Sequence changes in a minibinder against an ImmA/IrrE family metallo-endopeptidase

The target is an ImmA/IrrE family metallo-endopeptidase from Tomitella fengzijianii. Its site is a largely helical surface where acidic side chains lie beside a nonpolar patch. The starting design is an 88-residue minibinder that meets this surface with two helices.

Target sequence: MRVRIEVVDPGPGRLGSYSHRRRTIRLRPGMNRRQARSVLAHELAHAHRGDEPTGSGWMDLRAEREADRLAAEYLIEADEVRIAEVAYGPNWPAIAYELEVSDHLLAVWRAERRRKVTCG

Starting binder sequence: MRKRRKKLKAARKEVARLYQKVINRLARLARRLFRQNSPDKDLYFDVKKFKRRIKRLERLAKKIRRKEREVEEEEEEEEEEEEEEEEE

The predicted pose of the binder on its target:
């Protein structure tokens, strides 16, 4: 699937957006590299899923959570997190910086790991 | 021997192992990419992903070596202090 990426205002209160009709991702200008990478991965996850707003708040929230989960899975390698934890200790902002991801996506990844350990 | 030092040594070995594994995988994918007249999109993205992973592993290896030196210096200072306290 071909997706166009534009560096333009994606709308109020947003860092990025995806339109499935237009096959276009919009990224807010001025983001640092880690943030831009993480926002792009999130919007690519929407593109991969074929997401469009449904009008249902619950369904749209679920789609956002799934996009975050996929972006974190794509960008973050468990072995690199383990190694970074040894090198930096529990300094999660430093770990996110080193792994080239946003603090948000690393937090998503960590929450997902806890669910897998405690849930079958 | 300190628990931190053992963890750092194990992490250094793991980085080296992962680095070699990723390089070998990248070499296989690159050969496949060069053989294709019109390479598929997933193969191209896999190559780029592995290249980024190699760069991250190189940086982590450097950080671990720096941390190892810091811990070694701390342990030497602690040993000198213990020896001074035991002199009587």
């Amino acid at each position: 699937m071909r997706v166009r990426i534009e560096v333009v205002d994606p709308g109020p209160g947003r860092l990025g957006s995806y339109s499935h009709r237009r096959r276009t991702i919009r990224l807010r200008p001025g983001m640092n590299r880690r943030q831009a990478r993480s926002v792009l991965a999130h919007e690519l996850a929407h593109a991969h899923r074929g997401d469009e707003p449904t009008g249902s708040g619950w369904m749209d929230l679920r789609a956002e959570r799934e996009a975050d989960r996929l972006a974190a899975e794509y960008l973050i390698e468990a072995d690199e997190v383990r190694i970074a934890e040894v090198a930096y200790g529990p300094n999660w902002p430093a770990i996110a910086y080193e792994l080239e991801v946003s603090d948000h996506l690393l937090a998503v990844w960590r929450a997902e790991r806890r669910r897998k350990v405690t849930c079958g | 021997m300190r628990k931190r030092r053992k963890k750092l040594k194990a992490a250094r070995k793991e980085v080296a192992r992962l680095y070699q594994k990723v390089i070998n995988r990248l070499a296989r994918l690159a050969r496949r990419l060069f053989r294709q007249n019109s390479p598929d999109k997933d193969l191209y993205f896999d190559v780029k992903k592995f290249k980024r992973r190699i760069k991250r592993l190189e940086r982590l290896a450097k950080k671990i070596r720096r941390k190892e030196r810091e811990v070694e210096e701390e342990e030497e200072e602690e040993e000198e202090e213990e020896e001074e306290e035991e002199e009587e």

None of these binders has been made or assayed, and all structures and binding effects are predictions. Each trial alters the parent sequence, meaning the best design up to that point, and is compared with it. Target residues are labelled as such, and all others belong to the binder.

Trial 1 makes the changes Val15→Thr and Arg59→Lys. Val15, on helix 1, rests against target Ile83. Arg59, on helix 2, forms salt bridges with target Glu98 and Glu100 and a hydrogen bond to the backbone of the former. The pair counts as a loss for predicted binding. Thr15 only grazes target Ile83, and Lys59 lies against target Glu98 without the salt bridges or hydrogen bond. Positive charge alone seems not to replace arginine's branched guanidinium group, although the more polar threonine may share the blame.

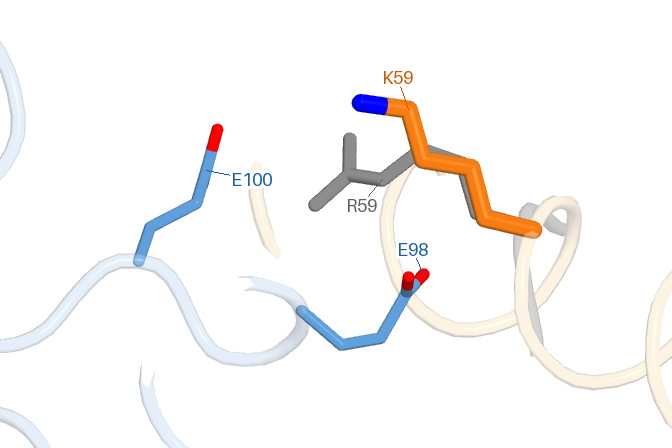
Arg59→Lys beside target Glu98 and Glu100, with the old side chain gray, the new one orange and the target's residues blue. Throughout, dashed lines are the polar contacts of just the one model drawn; the text follows the consensus of the predictions, so the two can differ.

Trial 2 combines Glu14→Gln with Arg59→Met. Glu14, on helix 1, pairs with target Arg82 and touches target Ile83, while Arg59 bridges target Glu98 and Glu100. With these changes, the modelled interaction is severely undermined. The variant cannot be placed reliably on the target, so its contacts are unknown. Each change removes a charge used in a salt bridge, which is the likely cost.

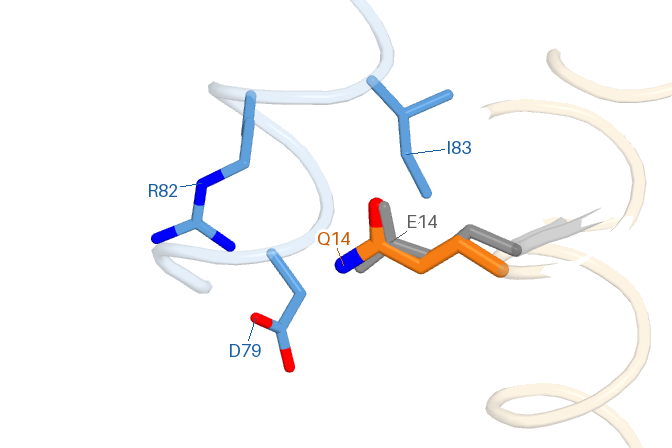
Glu14→Gln with target Asp79, Arg82 and Ile83.

Trial 3 introduces Leu18→His and Arg53→Tyr. Leu18, on helix 1, lies against target Asp79, and Arg53, on helix 2, forms salt bridges with target Glu77, Asp79 and Glu80. The prediction: a far worse binder. No dependable complex emerges. A neutral tyrosine probably cannot satisfy this cluster of carboxylates, though its effect cannot be separated from the histidine's.

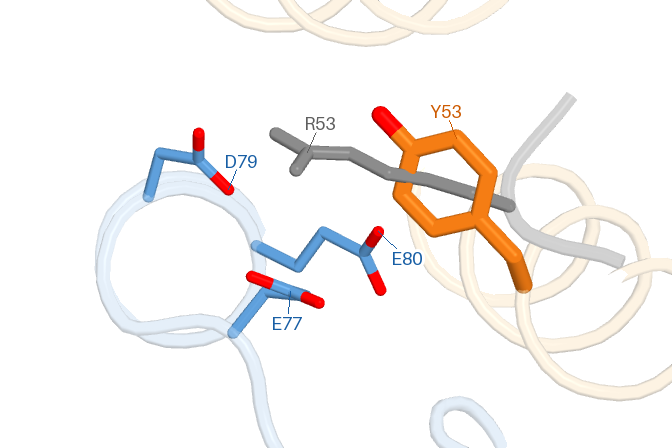
Arg53→Tyr, overlaid on the parent's pose, with target Glu77, Asp79 and Glu80.

Trial 4 pairs Lys41→Tyr with Arg53→Lys. Lys41, on helix 2, only brushes target Arg2, whereas Arg53 sits in the acidic cluster. Against the parent sequence, the variant loses heavily on predicted affinity. Its position on the target is uncertain. Lysine keeps the charge at position 53, so arginine's reach and wider array of hydrogen-bond donors may matter, unless Tyr41 is responsible.

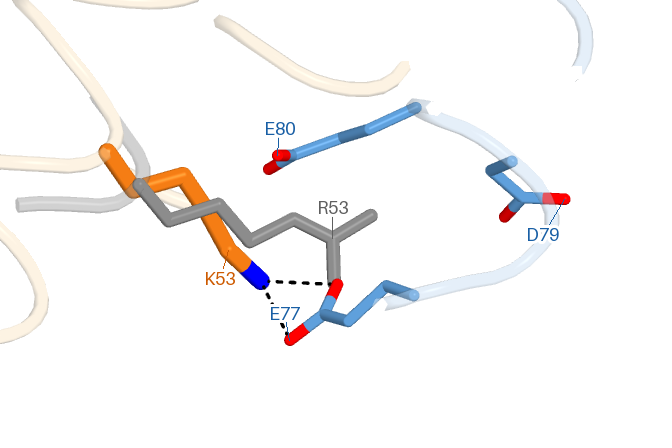
Arg53→Lys with target Glu77, Asp79 and Glu80.

Trial 5 makes two changes on helix 2, Lys49→Met and Arg52→Trp. Lys49 forms a salt bridge with target Glu77, and Arg52 lies near the like charge of target Arg37. Predicted engagement of the target wanes sharply, and no clear binding mode remains. Any relief of repulsion is apparently outweighed by the lost charge at position 49, the bulk of tryptophan, or both.

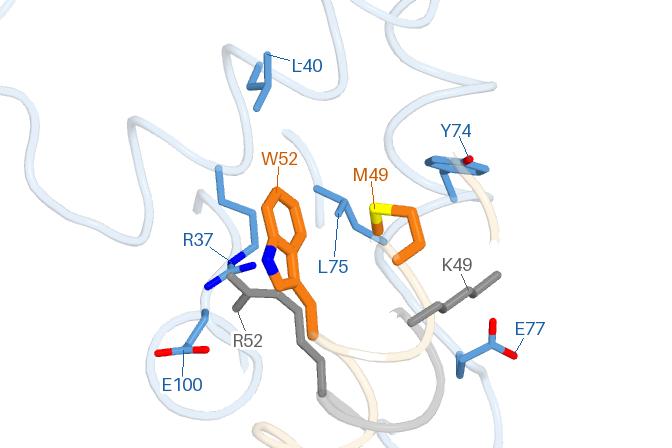
Arg52→Trp and Lys49→Met with target residues including Arg37, Tyr74, Leu75 and Glu77.

Trial 6 tests Lys49→Ile with Lys67→His. Lys49 pairs with target Glu77, while Lys67, farther along helix 2, scarcely reaches target Ala87. Following these changes, the target is expected to be bound far more weakly than by the parent sequence. The new contacts cannot be assigned. As in trial 5, a nonpolar residue replaces the lysine at position 49, which suggests that its charge is useful.

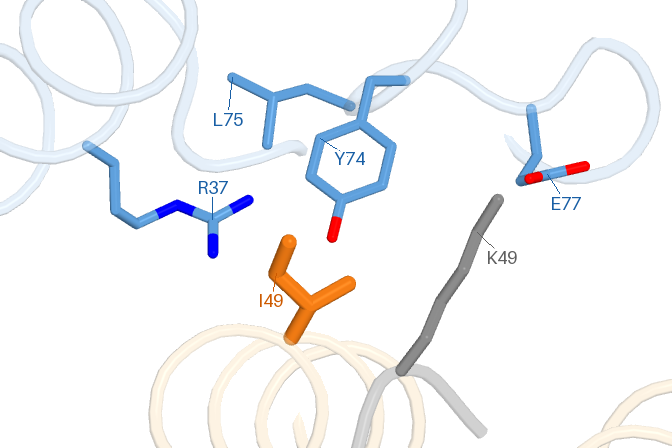
Lys49→Ile with target Arg37, Tyr74, Leu75 and Glu77.

Trial 7 combines Lys6→Arg and Leu60→Ile. Lys6, on helix 1, has no lasting contact with the target, while Leu60, on helix 2, nestles among target Glu80, Ile83, Ala84 and Glu98. The pair rates as a large loss for predicted binding, with no trustworthy placement of the binder. Isoleucine branches closer to the backbone than leucine and may fit this spot poorly, making it the likelier cause.

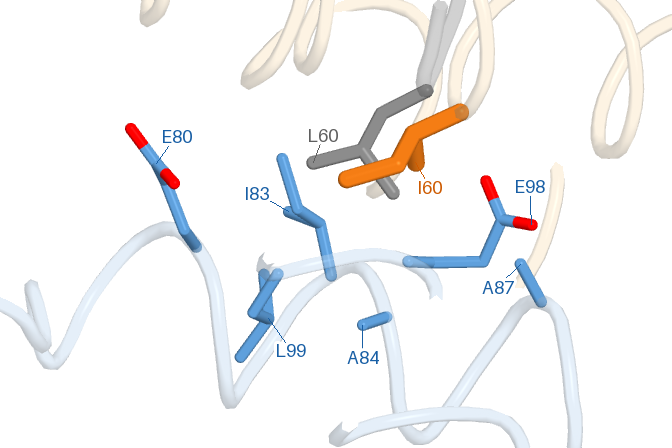
Leu60→Ile with target residues including Glu80, Ile83, Ala84 and Glu98.

Trial 8 makes the changes Glu83→Asp and Glu85→Asp at the acidic end of the binder's second helix. Neither glutamate contacts the target consistently. After these changes, the computed interaction is essentially undisturbed, and the parent sequence is retained. The aspartates also make no stable contact, so shortening these side chains while keeping their charge probably matters little.

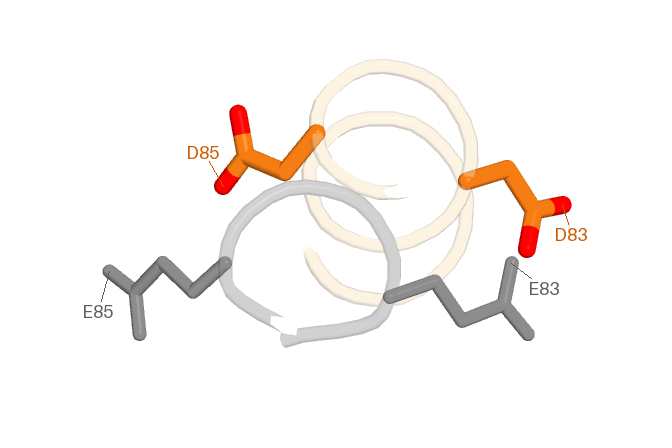
Glu83→Asp and Glu85→Asp, with the parent overlaid on the variant's pose and no target residue near enough to draw.

Trial 9 introduces Arg53→His and Leu60→Trp. Arg53 serves the acidic cluster, and Leu60 sits next to target Ile83 and Ala84. The modelled result: a much weaker binder. The complex is too uncertain to show contacts. Histidine is shorter than arginine and mostly uncharged, and tryptophan may overfill the space that leucine occupies, so either could be responsible.

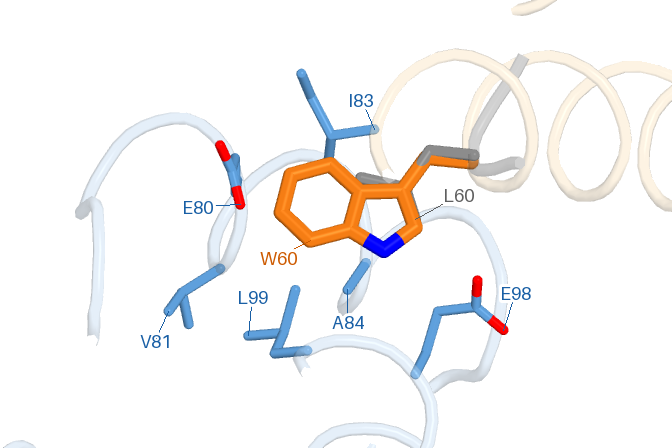
Leu60→Trp, overlaid on the parent's pose, with target residues including Glu80, Ile83, Ala84 and Leu99.

Trial 10 pairs Ala11→Gly with Ala61→Lys. Ala11, on helix 1, rests on target Val86, and Ala61, on helix 2, has no regular partner on the target. Compared with the parent sequence, the variant loses on predicted affinity. Gly11 hardly reaches target Val86, and Lys61 gains no stable contact. The missing methyl group plausibly costs nonpolar packing, and glycine may also loosen the helix.

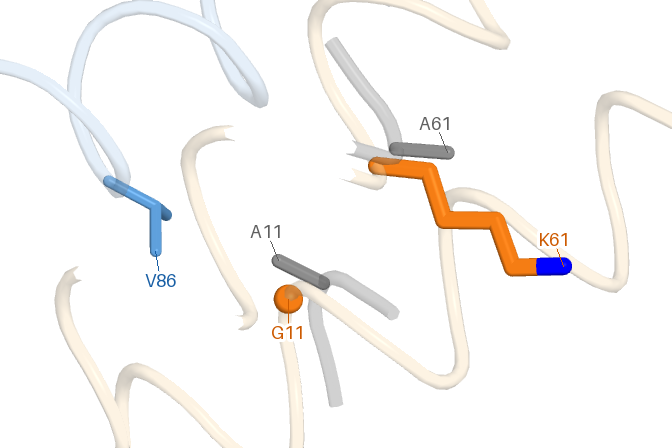
Ala11→Gly and Ala61→Lys with target Val86.

Trial 11 tests Arg59→Gln and Ile64→Leu. Arg59 holds target Glu98 and Glu100, while Ile64, on helix 2, lightly touches target Ile83 and Ala87. Computed engagement of the target falls steeply, leaving no well-defined complex. Glutamine can form hydrogen bonds but not salt bridges. Together with the lysine and methionine variants, this points to a preference for arginine at position 59, although each carries a second change.

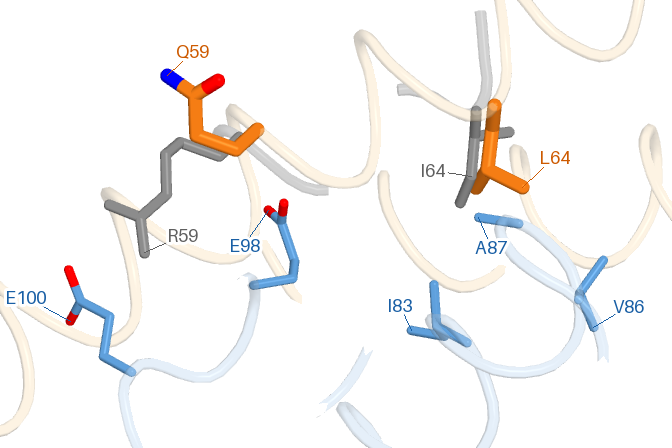
Arg59→Gln and Ile64→Leu with target Ile83, Val86, Ala87, Glu98 and Glu100.

Trial 12 combines Arg53→Asp with Lys67→Arg. Arg53 bridges target Glu77, Asp79 and Glu80, and Lys67 skims target Ala87. Following these changes, the target is predicted to be held much less well than by the parent sequence. No reliable arrangement is found. Aspartate would bring a negative charge to an already acidic patch, so repulsion is the simplest explanation.

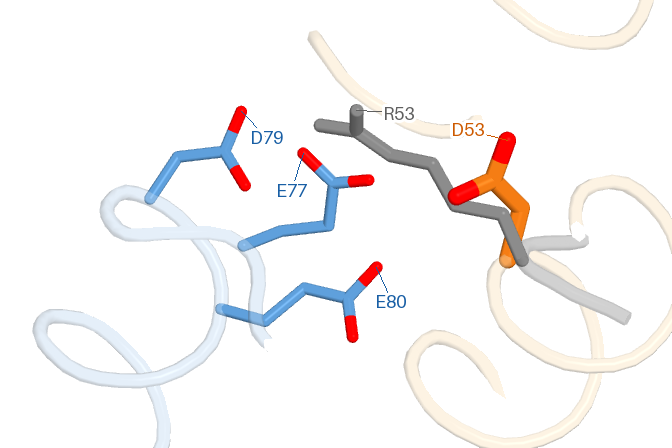
Arg53→Asp, overlaid on the parent's pose, with target Glu77, Asp79 and Glu80.

Trial 13 makes the changes Leu18→Arg and Lys67→Val. Leu18 contacts target Asp79, and Lys67 is at the edge of contact with target Ala87. This pair amounts to a major loss for predicted binding, and the binder's placement is unresolved. The parent's contacts do not explain the result, since an arginine near an aspartate could in principle be favorable.

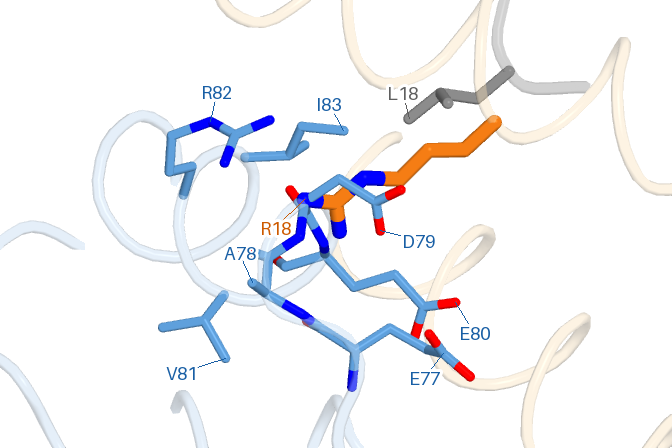
Leu18→Arg, overlaid on the parent's pose, with target residues including Asp79, Arg82 and Ile83.

Trial 14 introduces Lys49→Arg and Phe50→Ala on helix 2. Lys49 forms its salt bridge with target Glu77, and Phe50 makes no persistent contact with the target. Owing to these changes, the predicted interaction is reinforced, and both are carried into a new parent sequence. Arg49 lies against target Tyr74 in place of that salt bridge, Ala50 stays out of the interface, and Arg56 is no longer close to the like charge of target Arg37. Arginine keeps the charge that methionine and isoleucine lack, and its flat guanidinium group may suit the aromatic ring. An indirect benefit from removing the phenylalanine is also possible.

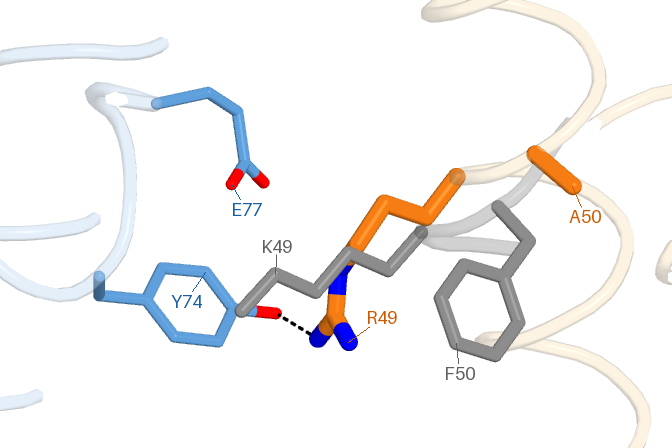
Lys49→Arg and Phe50→Ala with target Tyr74 and Glu77.

Trial 15 applies Arg52→Ala and Arg56→Lys to this parent sequence. Arg52 is still near target Arg37. Arg56, one helical turn along, forms salt bridges with target Glu80 and Glu100 and lies against target Leu99 and Glu100. The computed outcome: a far poorer binder. The variant has no dependable bound position. Lysine may be unable to span the partners of Arg56, and Arg52 may contribute despite its positive neighbor, a reading that also fits trial 5.

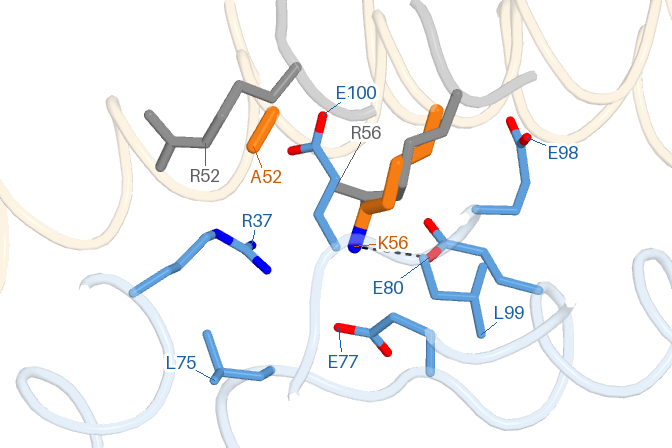
Arg56→Lys and Arg52→Ala with target residues including Arg37, Glu80, Leu99 and Glu100.

Trial 16 pairs Lys7→Tyr with Lys63→Val. Lys7, on helix 1, just brushes target Val86, and Lys63, on helix 2, lies across target Ala87 and Tyr88. Against the parent sequence, the variant wins on predicted affinity, and both changes are kept. Tyr7 remains marginal, while Val63 rests on target Tyr88. Elsewhere, Phe45 gains contact with target Tyr74, and Arg49 and Arg52 form hydrogen bonds to the backbones of target Glu73 and Tyr74, respectively. Arg56 gives up its contacts with target Glu100. A compact nonpolar residue may suit target Tyr88 and let helix 2 settle differently, but neither change is tested alone.

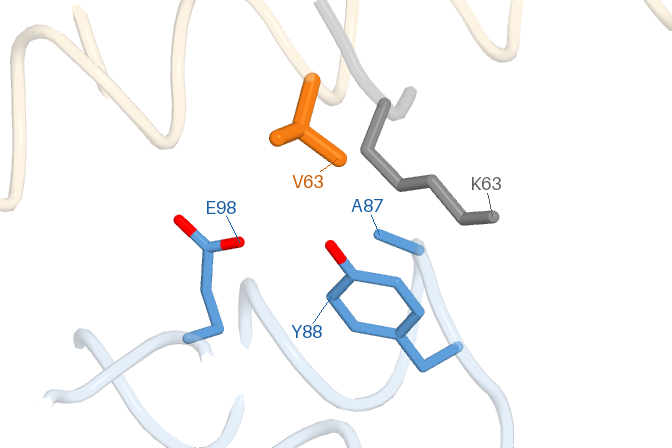
Lys63→Val with target Ala87, Tyr88 and Glu98.

The best design overall is the variant from trial 16, which carries Lys7→Tyr, Lys49→Arg, Phe50→Ala and Lys63→Val. It is predicted to bind far better than the starting design, and its interface is modelled with confidence.

Final binder sequence: MRKRRKYLKAARKEVARLYQKVINRLARLARRLFRQNSPDKDLYFDVKRAKRRIKRLERLAKVIRRKEREVEEEEEEEEEEEEEEEEE

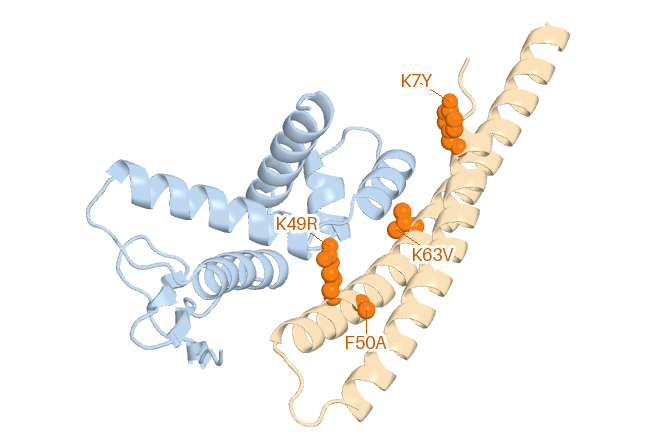
The whole final complex, with the target pale blue, the binder pale orange and the side chains that differ from the start shown as orange spheres.

For this target, the predictions favor a row of arginines along helix 2. In the final model, Arg49 pairs with target Glu77, Arg53 with target Asp79 and Glu80, Arg56 with target Glu80, and Arg59 with target Glu98 and Glu100. Arg49, Arg52, Arg56 and Arg59 also donate hydrogen bonds to the target's backbone, while Phe45, Arg49 and Arg52 gather around target Tyr74. Arginine appears preferable to lysine wherever the two are compared in this row, though every trial changes two residues and single-position preferences remain inferences.

Beside this row, the predictions favor small to medium nonpolar side chains. Leu8 and Ala11 cover target Val86, Val15 and Leu60 meet target Ile83, Ile64 touches target Ile83 and Ala87, and Val63 meets target Tyr88. Glu14 and Leu18 are best retained, whereas conservative changes in the binder's acidic tail make little predicted difference. The predictions argue against removing or reversing charge in the arginine row, even at position 52 beside target Arg37. They also disfavor isoleucine or tryptophan in place of Leu60, and glycine or polar residues on the nonpolar face of helix 1.